Antibody substitutions against an adenosylcobinamide kinase

The target is the bifunctional adenosylcobinamide kinase/adenosylcobinamide-phosphate guanylyltransferase from Oscillospiraceae, possibly just one domain of it: MTLITGPAFQGKLEYSKKHWPESIEKYFDGEDCDYALAKGADVINNYHHLIRRLLDHSIDPVTYTDELIRINPCCVVIMNDIGSGVIPIEKKDRVWREAVGRCGCLIAEHADRVIRVMCGIPTALKGELP

The starting antibody Fv, numbered sequentially along each chain: VH: QVQLVQSGAEMKKPGSSVKVSCKASGGTFKKYNIDWVRQAPGQGLEWMGGIIQYLGETKYAEKFQGRLTITADRATNTAYMELSSLRFEDTAIYYCARMDFTRNIKNYRIYWGQGTLVTVSS VL: DIVMTQSPLSLPVTPGEPASISCRSNQSSPESAASNLVNWYLQRPGQSPQVLIYFTIDRAPGVPDRFSGSGSGTDFTLKISRVEAEDVGVYYCMQVSFPVYTFGPGTKVDIK

Modelled complex:
Amino acid sequence: MTLITGPAFQGKLEYSKKHWPESIEKYFDGEDCDYALAKGADVINNYHHLIRRLLDHSIDPVTYTDELIRINPCCVVIMNDIGSGVIPIEKKDRVWREAVGRCGCLIAEHADRVIRVMCGIPTALKGELP
Amino acid sequence: QVQLVQSGAEMKKPGSSVKVSCKASGGTFKKYNIDWVRQAPGQGLEWMGGIIQYLGETKYAEKFQGRLTITADRATNTAYMELSSLRFEDTAIYYCARMDFTRNIKNYRIYWGQGTLVTVSS
Amino acid sequence: DIVMTQSPLSLPVTPGEPASISCRSNQSSPESAASNLVNWYLQRPGQSPQVLIYFTIDRAPGVPDRFSGSGSGTDFTLKISRVEAEDVGVYYCMQVSFPVYTFGPGTKVDIK
Repeated sequence: MTLITGPAFQGKLEYSKKHWPESIEKYFDGEDCDYALAKGADVINNYHHLIRRLLDHSIDPVTYTDELIRINPCCVVIMNDIGSGVIPIEKKDRVWREAVGRCGCLIAEHADRVIRVMCGIPTALKGELP
Repeated sequence: QVQLVQSGAEMKKPGSSVKVSCKASGGTFKKYNIDWVRQAPGQGLEWMGGIIQYLGETKYAEKFQGRLTITADRATNTAYMELSSLRFEDTAIYYCARMDFTRNIKNYRIYWGQGTLVTVSS
Repeated sequence: DIVMTQSPLSLPVTPGEPASISCRSNQSSPESAASNLVNWYLQRPGQSPQVLIYFTIDRAPGVPDRFSGSGSGTDFTLKISRVEAEDVGVYYCMQVSFPVYTFGPGTKVDIK
């Protein structure tokens, strides 16, 4: 499993396409993907948005993520860093930020490779760059 | 290609234990889960449990909890199941299998072992 | 405990005709069922089982495109668009639900 992280708009998806071009065949966007089918994806982009949608529909995102790791160990997960900055006023947004943090840590713990992309420049936080 | 090769048939008495091996070849053994499924004569498939190699974790069907032990030896690319306190109804073909998806899978028949007949009789 | 059912349990077929096998979970919660996945396996006479479909819809490598999977929640279907003689055997669905896997009872497909 590969985790690709970093701030929004830093070229994470482009980096994934460059180094895993065959993975685009089973591409899912966390903003609108089917919850069940996404667990069979080659790439899940915007995983932080998928987590928000799971919470909105009373599906535990930590349990969902644990199952994804176990049944689809080759998946590339792309998500933004959203744990920095001003603490949200709304309780729902605070729960979401916490869930993104927990799911990201769970993926990173079990991933072969964790890559942070800043301005299109990759840095290996775990494993080796492709 | 991934290929799963199991140990030979076993004749056992009630109350004894059996240990079945499942040797994997091809691919990266430590990235793959190994599950155990049995089939009694004339019956369907029954999932028994599995080892998640990546996490070093085991899971067991409730029915087998306490009697079944699943292990793996990464040095020899071999998974094992051991079923204790054997009963007549444990007579079955025991399969090892990969049930997780990977894009490196090119031949779907290789993801199940050939089966190991275990016969429990007095 | 999850229980899977299959319908029909016995399916006589004519080569060249379509066939359809239903698989159903007794899971009652719509929220927990929303992320359910099913795999499909074929066991030909005298052989080990082999995977046909992963993750409800994905054909395993080398599986002909006459096999297709569909469904969601608690209801899943395997379709064979044109049955061939080599398709005889027992078809099993298996629910992929953390933490356990559960097989259906099987559907025996045989030539009329």

All structures and binding outcomes here are computed, and none has been measured.

Does light-chain S35Y strengthen or weaken the modelled complex?

Prediction: It weakens it greatly. In CDR-L1, S35 rests against target Y64 and hydrogen-bonds through its backbone to target K39. Tyrosine keeps that backbone but adds a large ring, which probably cannot fit so close to the target. The variant has no reliable bound structure, and the starting design remains the parent sequence.

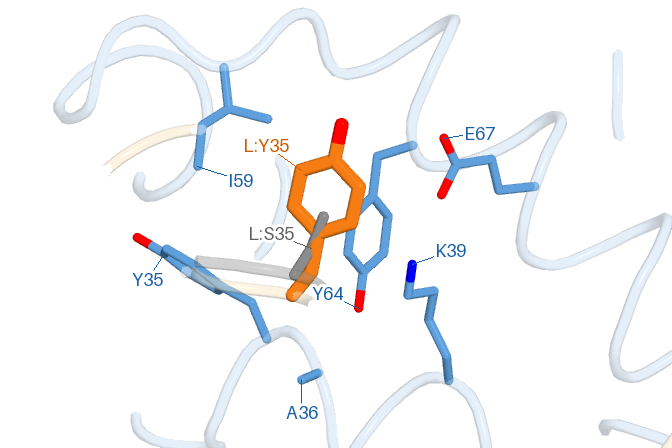
Light-chain S35Y near target K39 and Y64, with the old side chain in gray, the new one in orange and target residues in blue. In every panel, a dashed line is a polar contact in that particular model; the text counts only contacts that most of the models share.

Assume light-chain F55D were introduced. Is binding predicted to drop?

Prediction: Yes, sharply. The F55 ring in CDR-L2 lies against target G40 and I71, a surface suited to a nonpolar partner. Aspartate probably costs that packing while placing a charge where nothing compensates for it. No dependable binding arrangement emerges, and F55 stays.

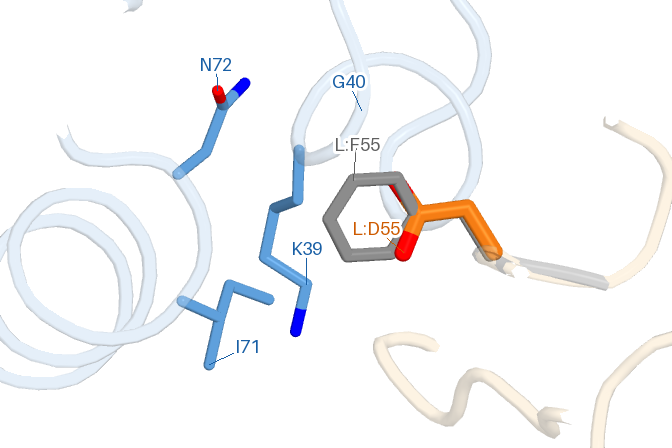
Light-chain F55D, laid onto the parent's pose, near target G40 and I71.

What does heavy-chain K59P do to the predicted affinity?

Prediction: Nothing meaningful. Neither lysine nor proline makes a consistent target contact from this CDR-H2 position, which may be why even a backbone-constraining residue is tolerated. The parent sequence is unchanged.

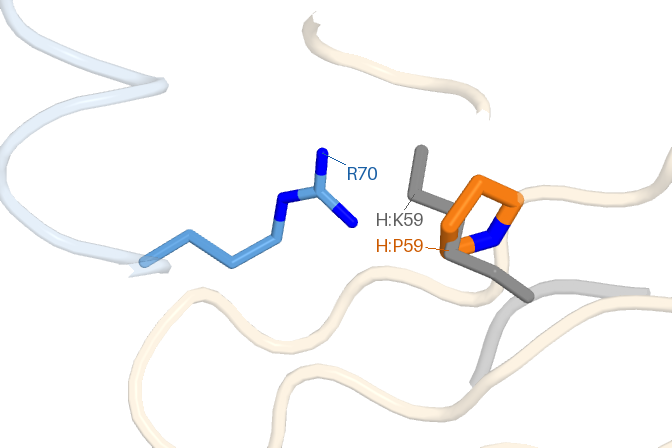
Heavy-chain K59P, shown with target R70.

Would light-chain D58E be expected to bind any differently from the parent sequence?

Prediction: Yes, more weakly. D58 in CDR-L2 forms a salt bridge with target K26. Glutamate preserves the charge and adds only a methylene group, yet the variant cannot be placed on the target with confidence. The contacts do not explain the loss, and D58 is retained.

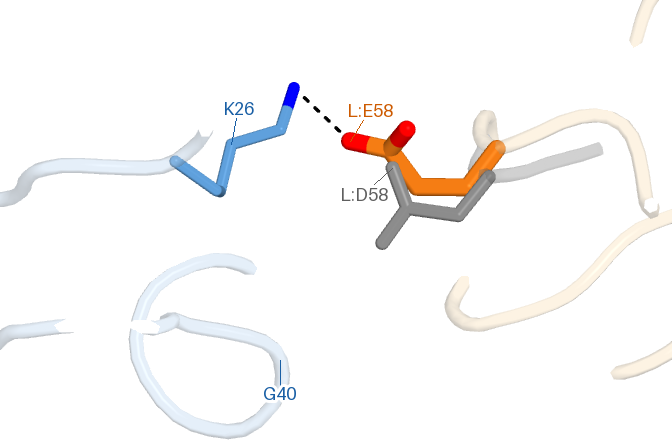
Light-chain D58E near target K26 and G40.

Claim: the light-chain S97A variant and the parent sequence are predicted to bind about equally. True or false?

Prediction: False; the variant binds worse. S97 in CDR-L3 only grazes target E67, but with alanine the bound structure becomes uncertain. So faint a contact hardly accounts for this, though a polar side chain might help the loop hold its shape. Serine stays.

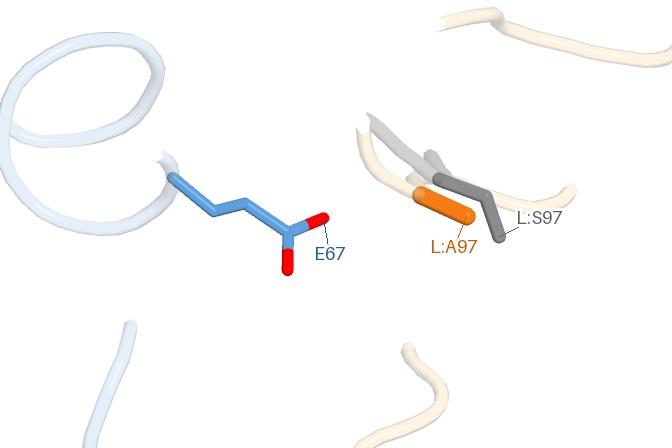
Light-chain S97A beside target E67.

Suppose only variants predicted to improve binding are worth making. Does heavy-chain Y54H with light-chain N36D/I57V qualify?

Prediction: It does not; binding goes down. In the parent, heavy-chain Y54 in CDR-H2 leans on target H110, light-chain N36 in CDR-L1 brushes target A36, and light-chain I57 in CDR-L2 meets target L37. The variant shrinks a ring, adds a negative charge and shortens a hydrophobic side chain all at once. It yields no trustworthy complex, and no single substitution can be blamed. None is carried forward.

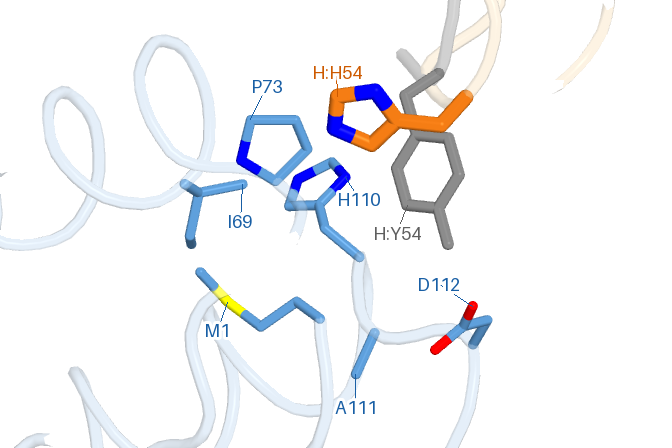
Heavy-chain Y54H, one of this design's substitutions, near target I69, P73 and H110.

Does heavy-chain R103L with light-chain V96I/P99G strengthen or weaken the modelled complex?

Prediction: It strengthens it. In CDR-H3, heavy-chain R103 gives up its salt bridge and packing with target D42, which leucine only skims. In CDR-L3, light-chain V96 sat against target I71, whereas isoleucine lightly touches both I71 and E67. Light-chain P99 had no stable contact, but glycine hydrogen-bonds through its backbone to target E67, plausibly because it has the amide hydrogen that proline lacks.

Other residues shift too. Heavy-chain Y54 now meets target P73, and light-chain F98 trades its packing against target E67 and R70 for T63. The credit cannot be divided among the substitutions, and all three enter the parent sequence.

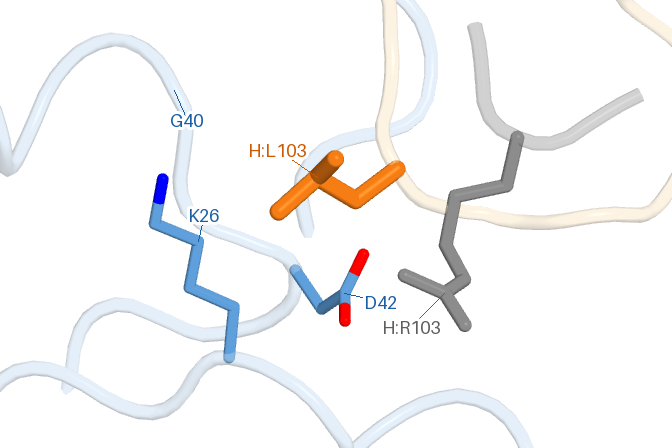
Heavy-chain R103L near target K26, G40 and D42, with the earlier binder laid onto the new pose.

Assume light-chain G99Q were introduced. Is binding predicted to drop?

Prediction: Yes, it drops. Glutamine keeps the backbone hydrogen bond to target E67 and adds packing against target R70, so the contacts alone do not explain the result. This part of CDR-L3 may need a backbone shape that glycine adopts more easily than glutamine or proline. G99 stays.

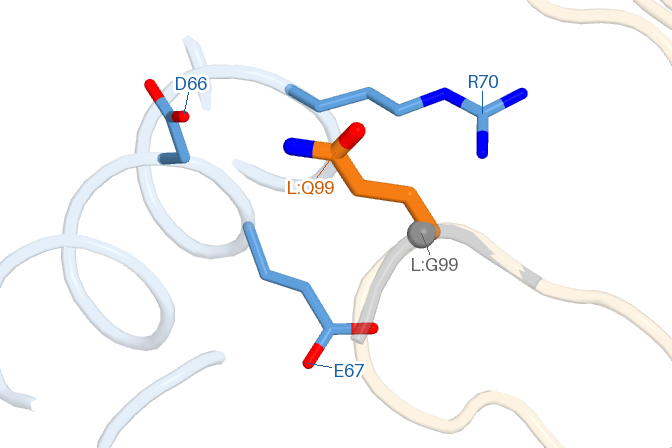
Light-chain G99Q near target D66, E67 and R70.

What does light-chain F98G do to the predicted affinity?

Prediction: It lowers it. The backbone hydrogen bond from this CDR-L3 position to target E67 survives, but the ring's contact with target T63 disappears. Light-chain S35 picks up a contact with target Y35, apparently too little to compensate. The ring seems to contribute in its own right, and F98 is kept.

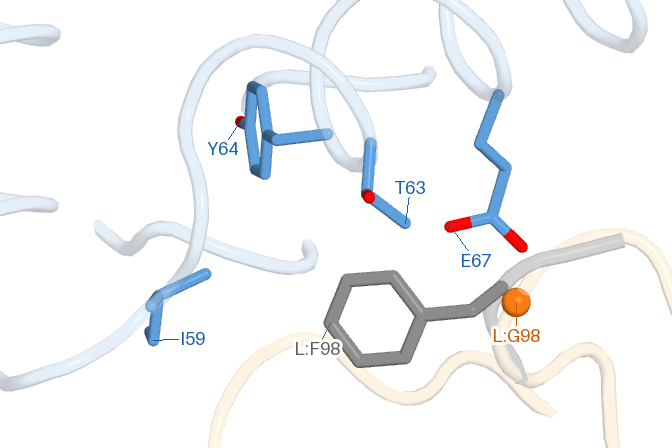
Light-chain F98G near target T63, Y64 and E67.

Would light-chain S35N be expected to bind any differently from the parent sequence?

Prediction: Yes, far more weakly. Asparagine is polar like serine and only modestly larger, yet no credible complex preserves the backbone bond to target K39 or the fit against target Y64. Together with the tyrosine result, this suggests a site with room only for a very small side chain. S35 remains.

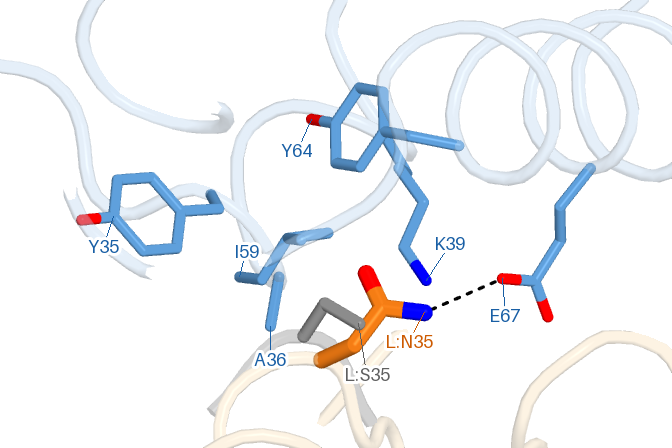
Light-chain S35N near target A36, K39 and Y64.

Claim: the light-chain D58F variant and the parent sequence are predicted to bind about equally. True or false?

Prediction: True, about equally. Phenylalanine loses the salt bridge to target K26 but still lies against that lysine, and heavy-chain L103 settles against target D42. Packing may make up for the lost charge pair. Since glutamate fared worse in an earlier parent, negative charge alone is evidently not what this position needs. The parent keeps D58.

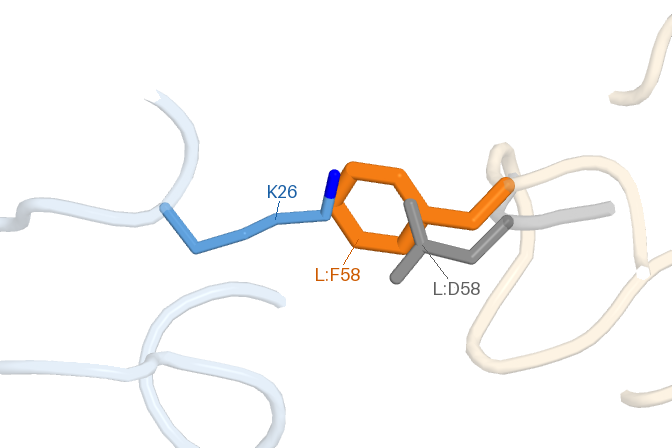
Light-chain D58F beside target K26.

If the budget covers only variants with better predicted binding, does light-chain A34F qualify?

Prediction: It does not; binding falls steeply. A34 in CDR-L1 makes glancing contacts with target Y35, A36 and H57, and phenylalanine leaves no convincing bound structure. Light contact need not mean spare room: like its neighbor light-chain S35, this residue probably sits too close to the target to grow. Alanine stays.

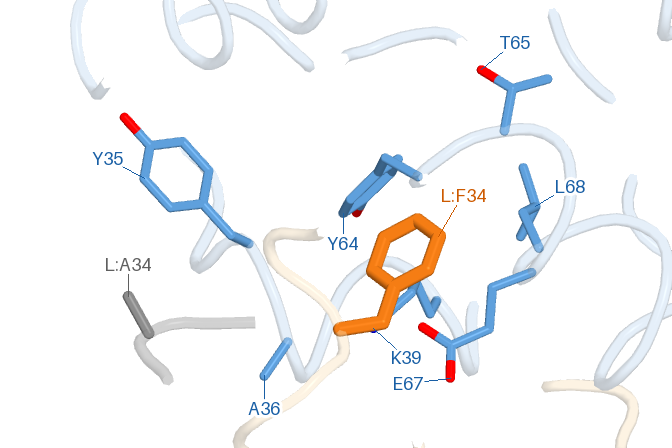
Light-chain A34F, laid onto the parent's pose, near target Y35, A36 and Y64.

Does heavy-chain Y54H on its own strengthen or weaken the modelled complex?

Prediction: It strengthens it. Tyrosine rested against target P73. Histidine keeps that contact, adds packing with target R70 and hydrogen-bonds to the backbone of target I69. Its smaller ring, with nitrogens available for hydrogen bonding, seems well matched to the backbone here. The earlier design containing Y54H had two other substitutions and a different parent, either of which could have hidden the benefit. H54 joins the parent sequence.

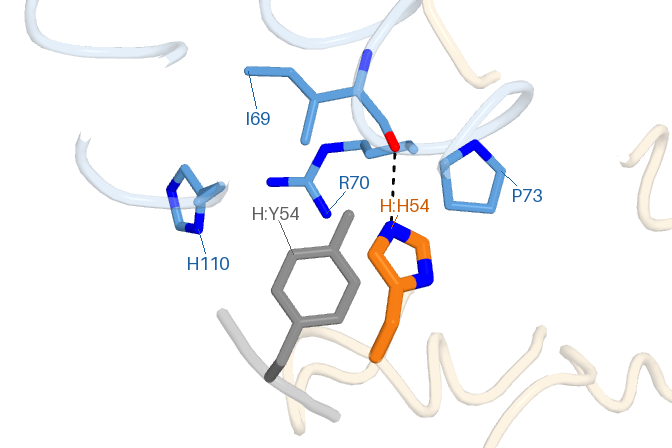
Heavy-chain Y54H near target I69, R70 and P73.

Assume heavy-chain N33I were introduced. Is binding predicted to drop?

Prediction: No, it rises substantially. N33 in CDR-H1 hydrogen-bonded to the backbone of target R70, whereas isoleucine makes only slight contact with that residue. The gains appear nearby: heavy-chain H54 now bonds to the R70 backbone, and heavy-chain K31 both rests on target P73 and bonds to its backbone. Removing one hydrogen bond may let the neighboring residues seat better. I33 is carried into the parent sequence.

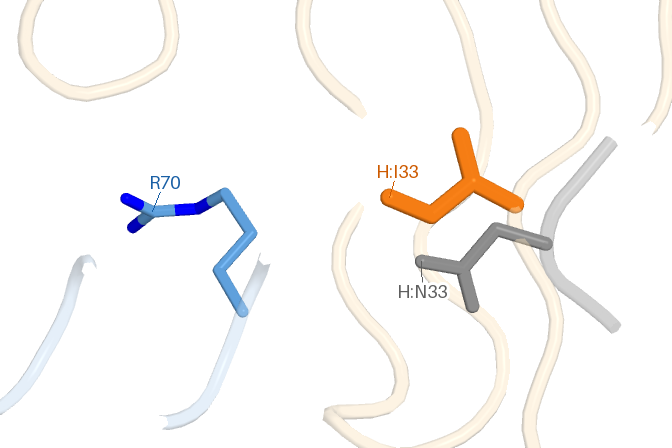
Heavy-chain N33I beside target R70.

What does heavy-chain I52V do to the predicted affinity?

Prediction: It holds steady. Both branched hydrophobic side chains lie against target R70 from CDR-H2, so the extra carbon of isoleucine appears dispensable. With nothing gained, the parent keeps I52.

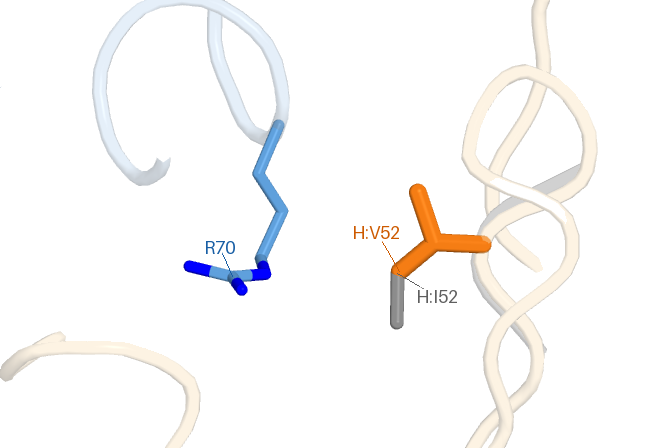
Heavy-chain I52V beside target R70.

Would light-chain S97D be expected to bind any differently from the parent sequence?

Prediction: No, essentially the same. Aspartate, like serine, only grazes target E67, and the like charges bring no evident penalty. Elsewhere, heavy-chain L103 gains a contact with target W20. Tolerance of aspartate but not alanine would fit a preference for a polar residue, although the two were tested in different parents. S97 is retained.

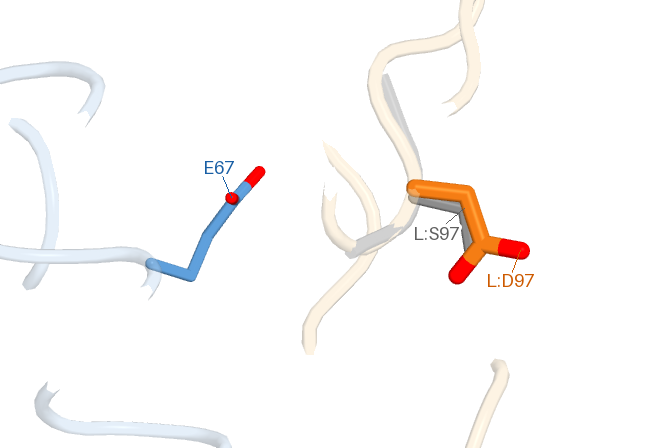
Light-chain S97D beside target E67.

Claim: the heavy-chain K59Y variant and the parent sequence are predicted to bind about equally. True or false?

Prediction: True. In this parent, K59 lies near the positively charged target R70. Tyrosine removes that potential repulsion but forms no lasting contact of its own, while heavy-chain L103 again reaches target W20. As with proline, the position seems to matter little, and K59 stays.

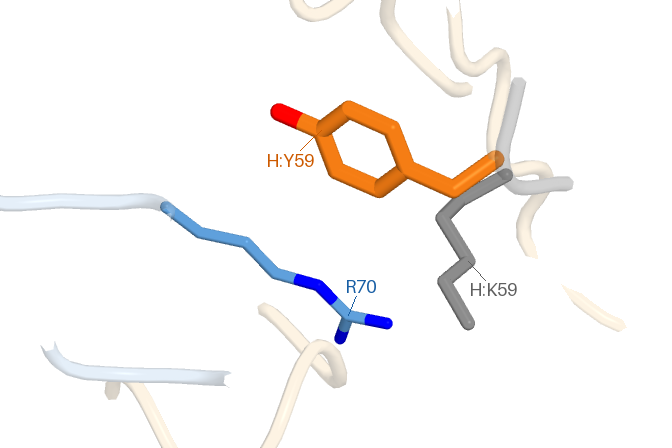
Heavy-chain K59Y, shown with target R70.

The best design overall carries heavy-chain N33I/Y54H/R103L and light-chain V96I/P99G. It is predicted to bind far better than the starting antibody, with a confidently modelled interface.

Its sequence is: VH: QVQLVQSGAEMKKPGSSVKVSCKASGGTFKKYIIDWVRQAPGQGLEWMGGIIQHLGETKYAEKFQGRLTITADRATNTAYMELSSLRFEDTAIYYCARMDFTLNIKNYRIYWGQGTLVTVSS VL: DIVMTQSPLSLPVTPGEPASISCRSNQSSPESAASNLVNWYLQRPGQSPQVLIYFTIDRAPGVPDRFSGSGSGTDFTLKISRVEAEDVGVYYCMQISFGVYTFGPGTKVDIK

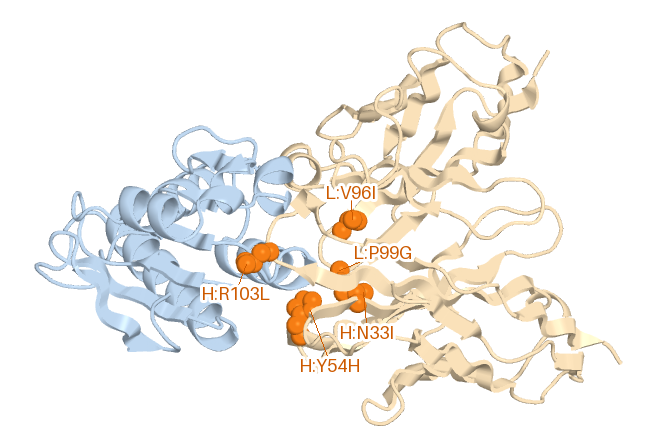
The final complex, with the target in pale blue, the binder in pale orange and side chains that differ from the start as orange spheres.

The predictions favor a binder that follows the target closely from I69 to P73. Histidine at heavy-chain 54 bonds to the backbones of target I69 and R70, and isoleucine is preferred over asparagine at heavy-chain 33, apparently through its effect on neighbors. Target R70 is met by hydrophobic residues at heavy-chain 52 and 55 and a salt bridge from heavy-chain E57, while heavy-chain F101 covers target I71 and P73. Heavy-chain K31 and K106 pair with target D112 and E25. Of these supporting positions only 52 was varied, and valine serves there as well as isoleucine.

On the light chain, the predictions favor small residues at 34 and 35, phenylalanine at 55 against target G40 and I71, and phenylalanine at 98 against target T63 and E67. They also favor a polar residue at 97, glycine over glutamine at 99, and aspartate or phenylalanine over glutamate at 58. Heavy-chain 59 tolerates very different side chains. The changes to avoid most are added bulk at light-chain 34 or 35 and an acidic residue in place of the ring at light-chain 55.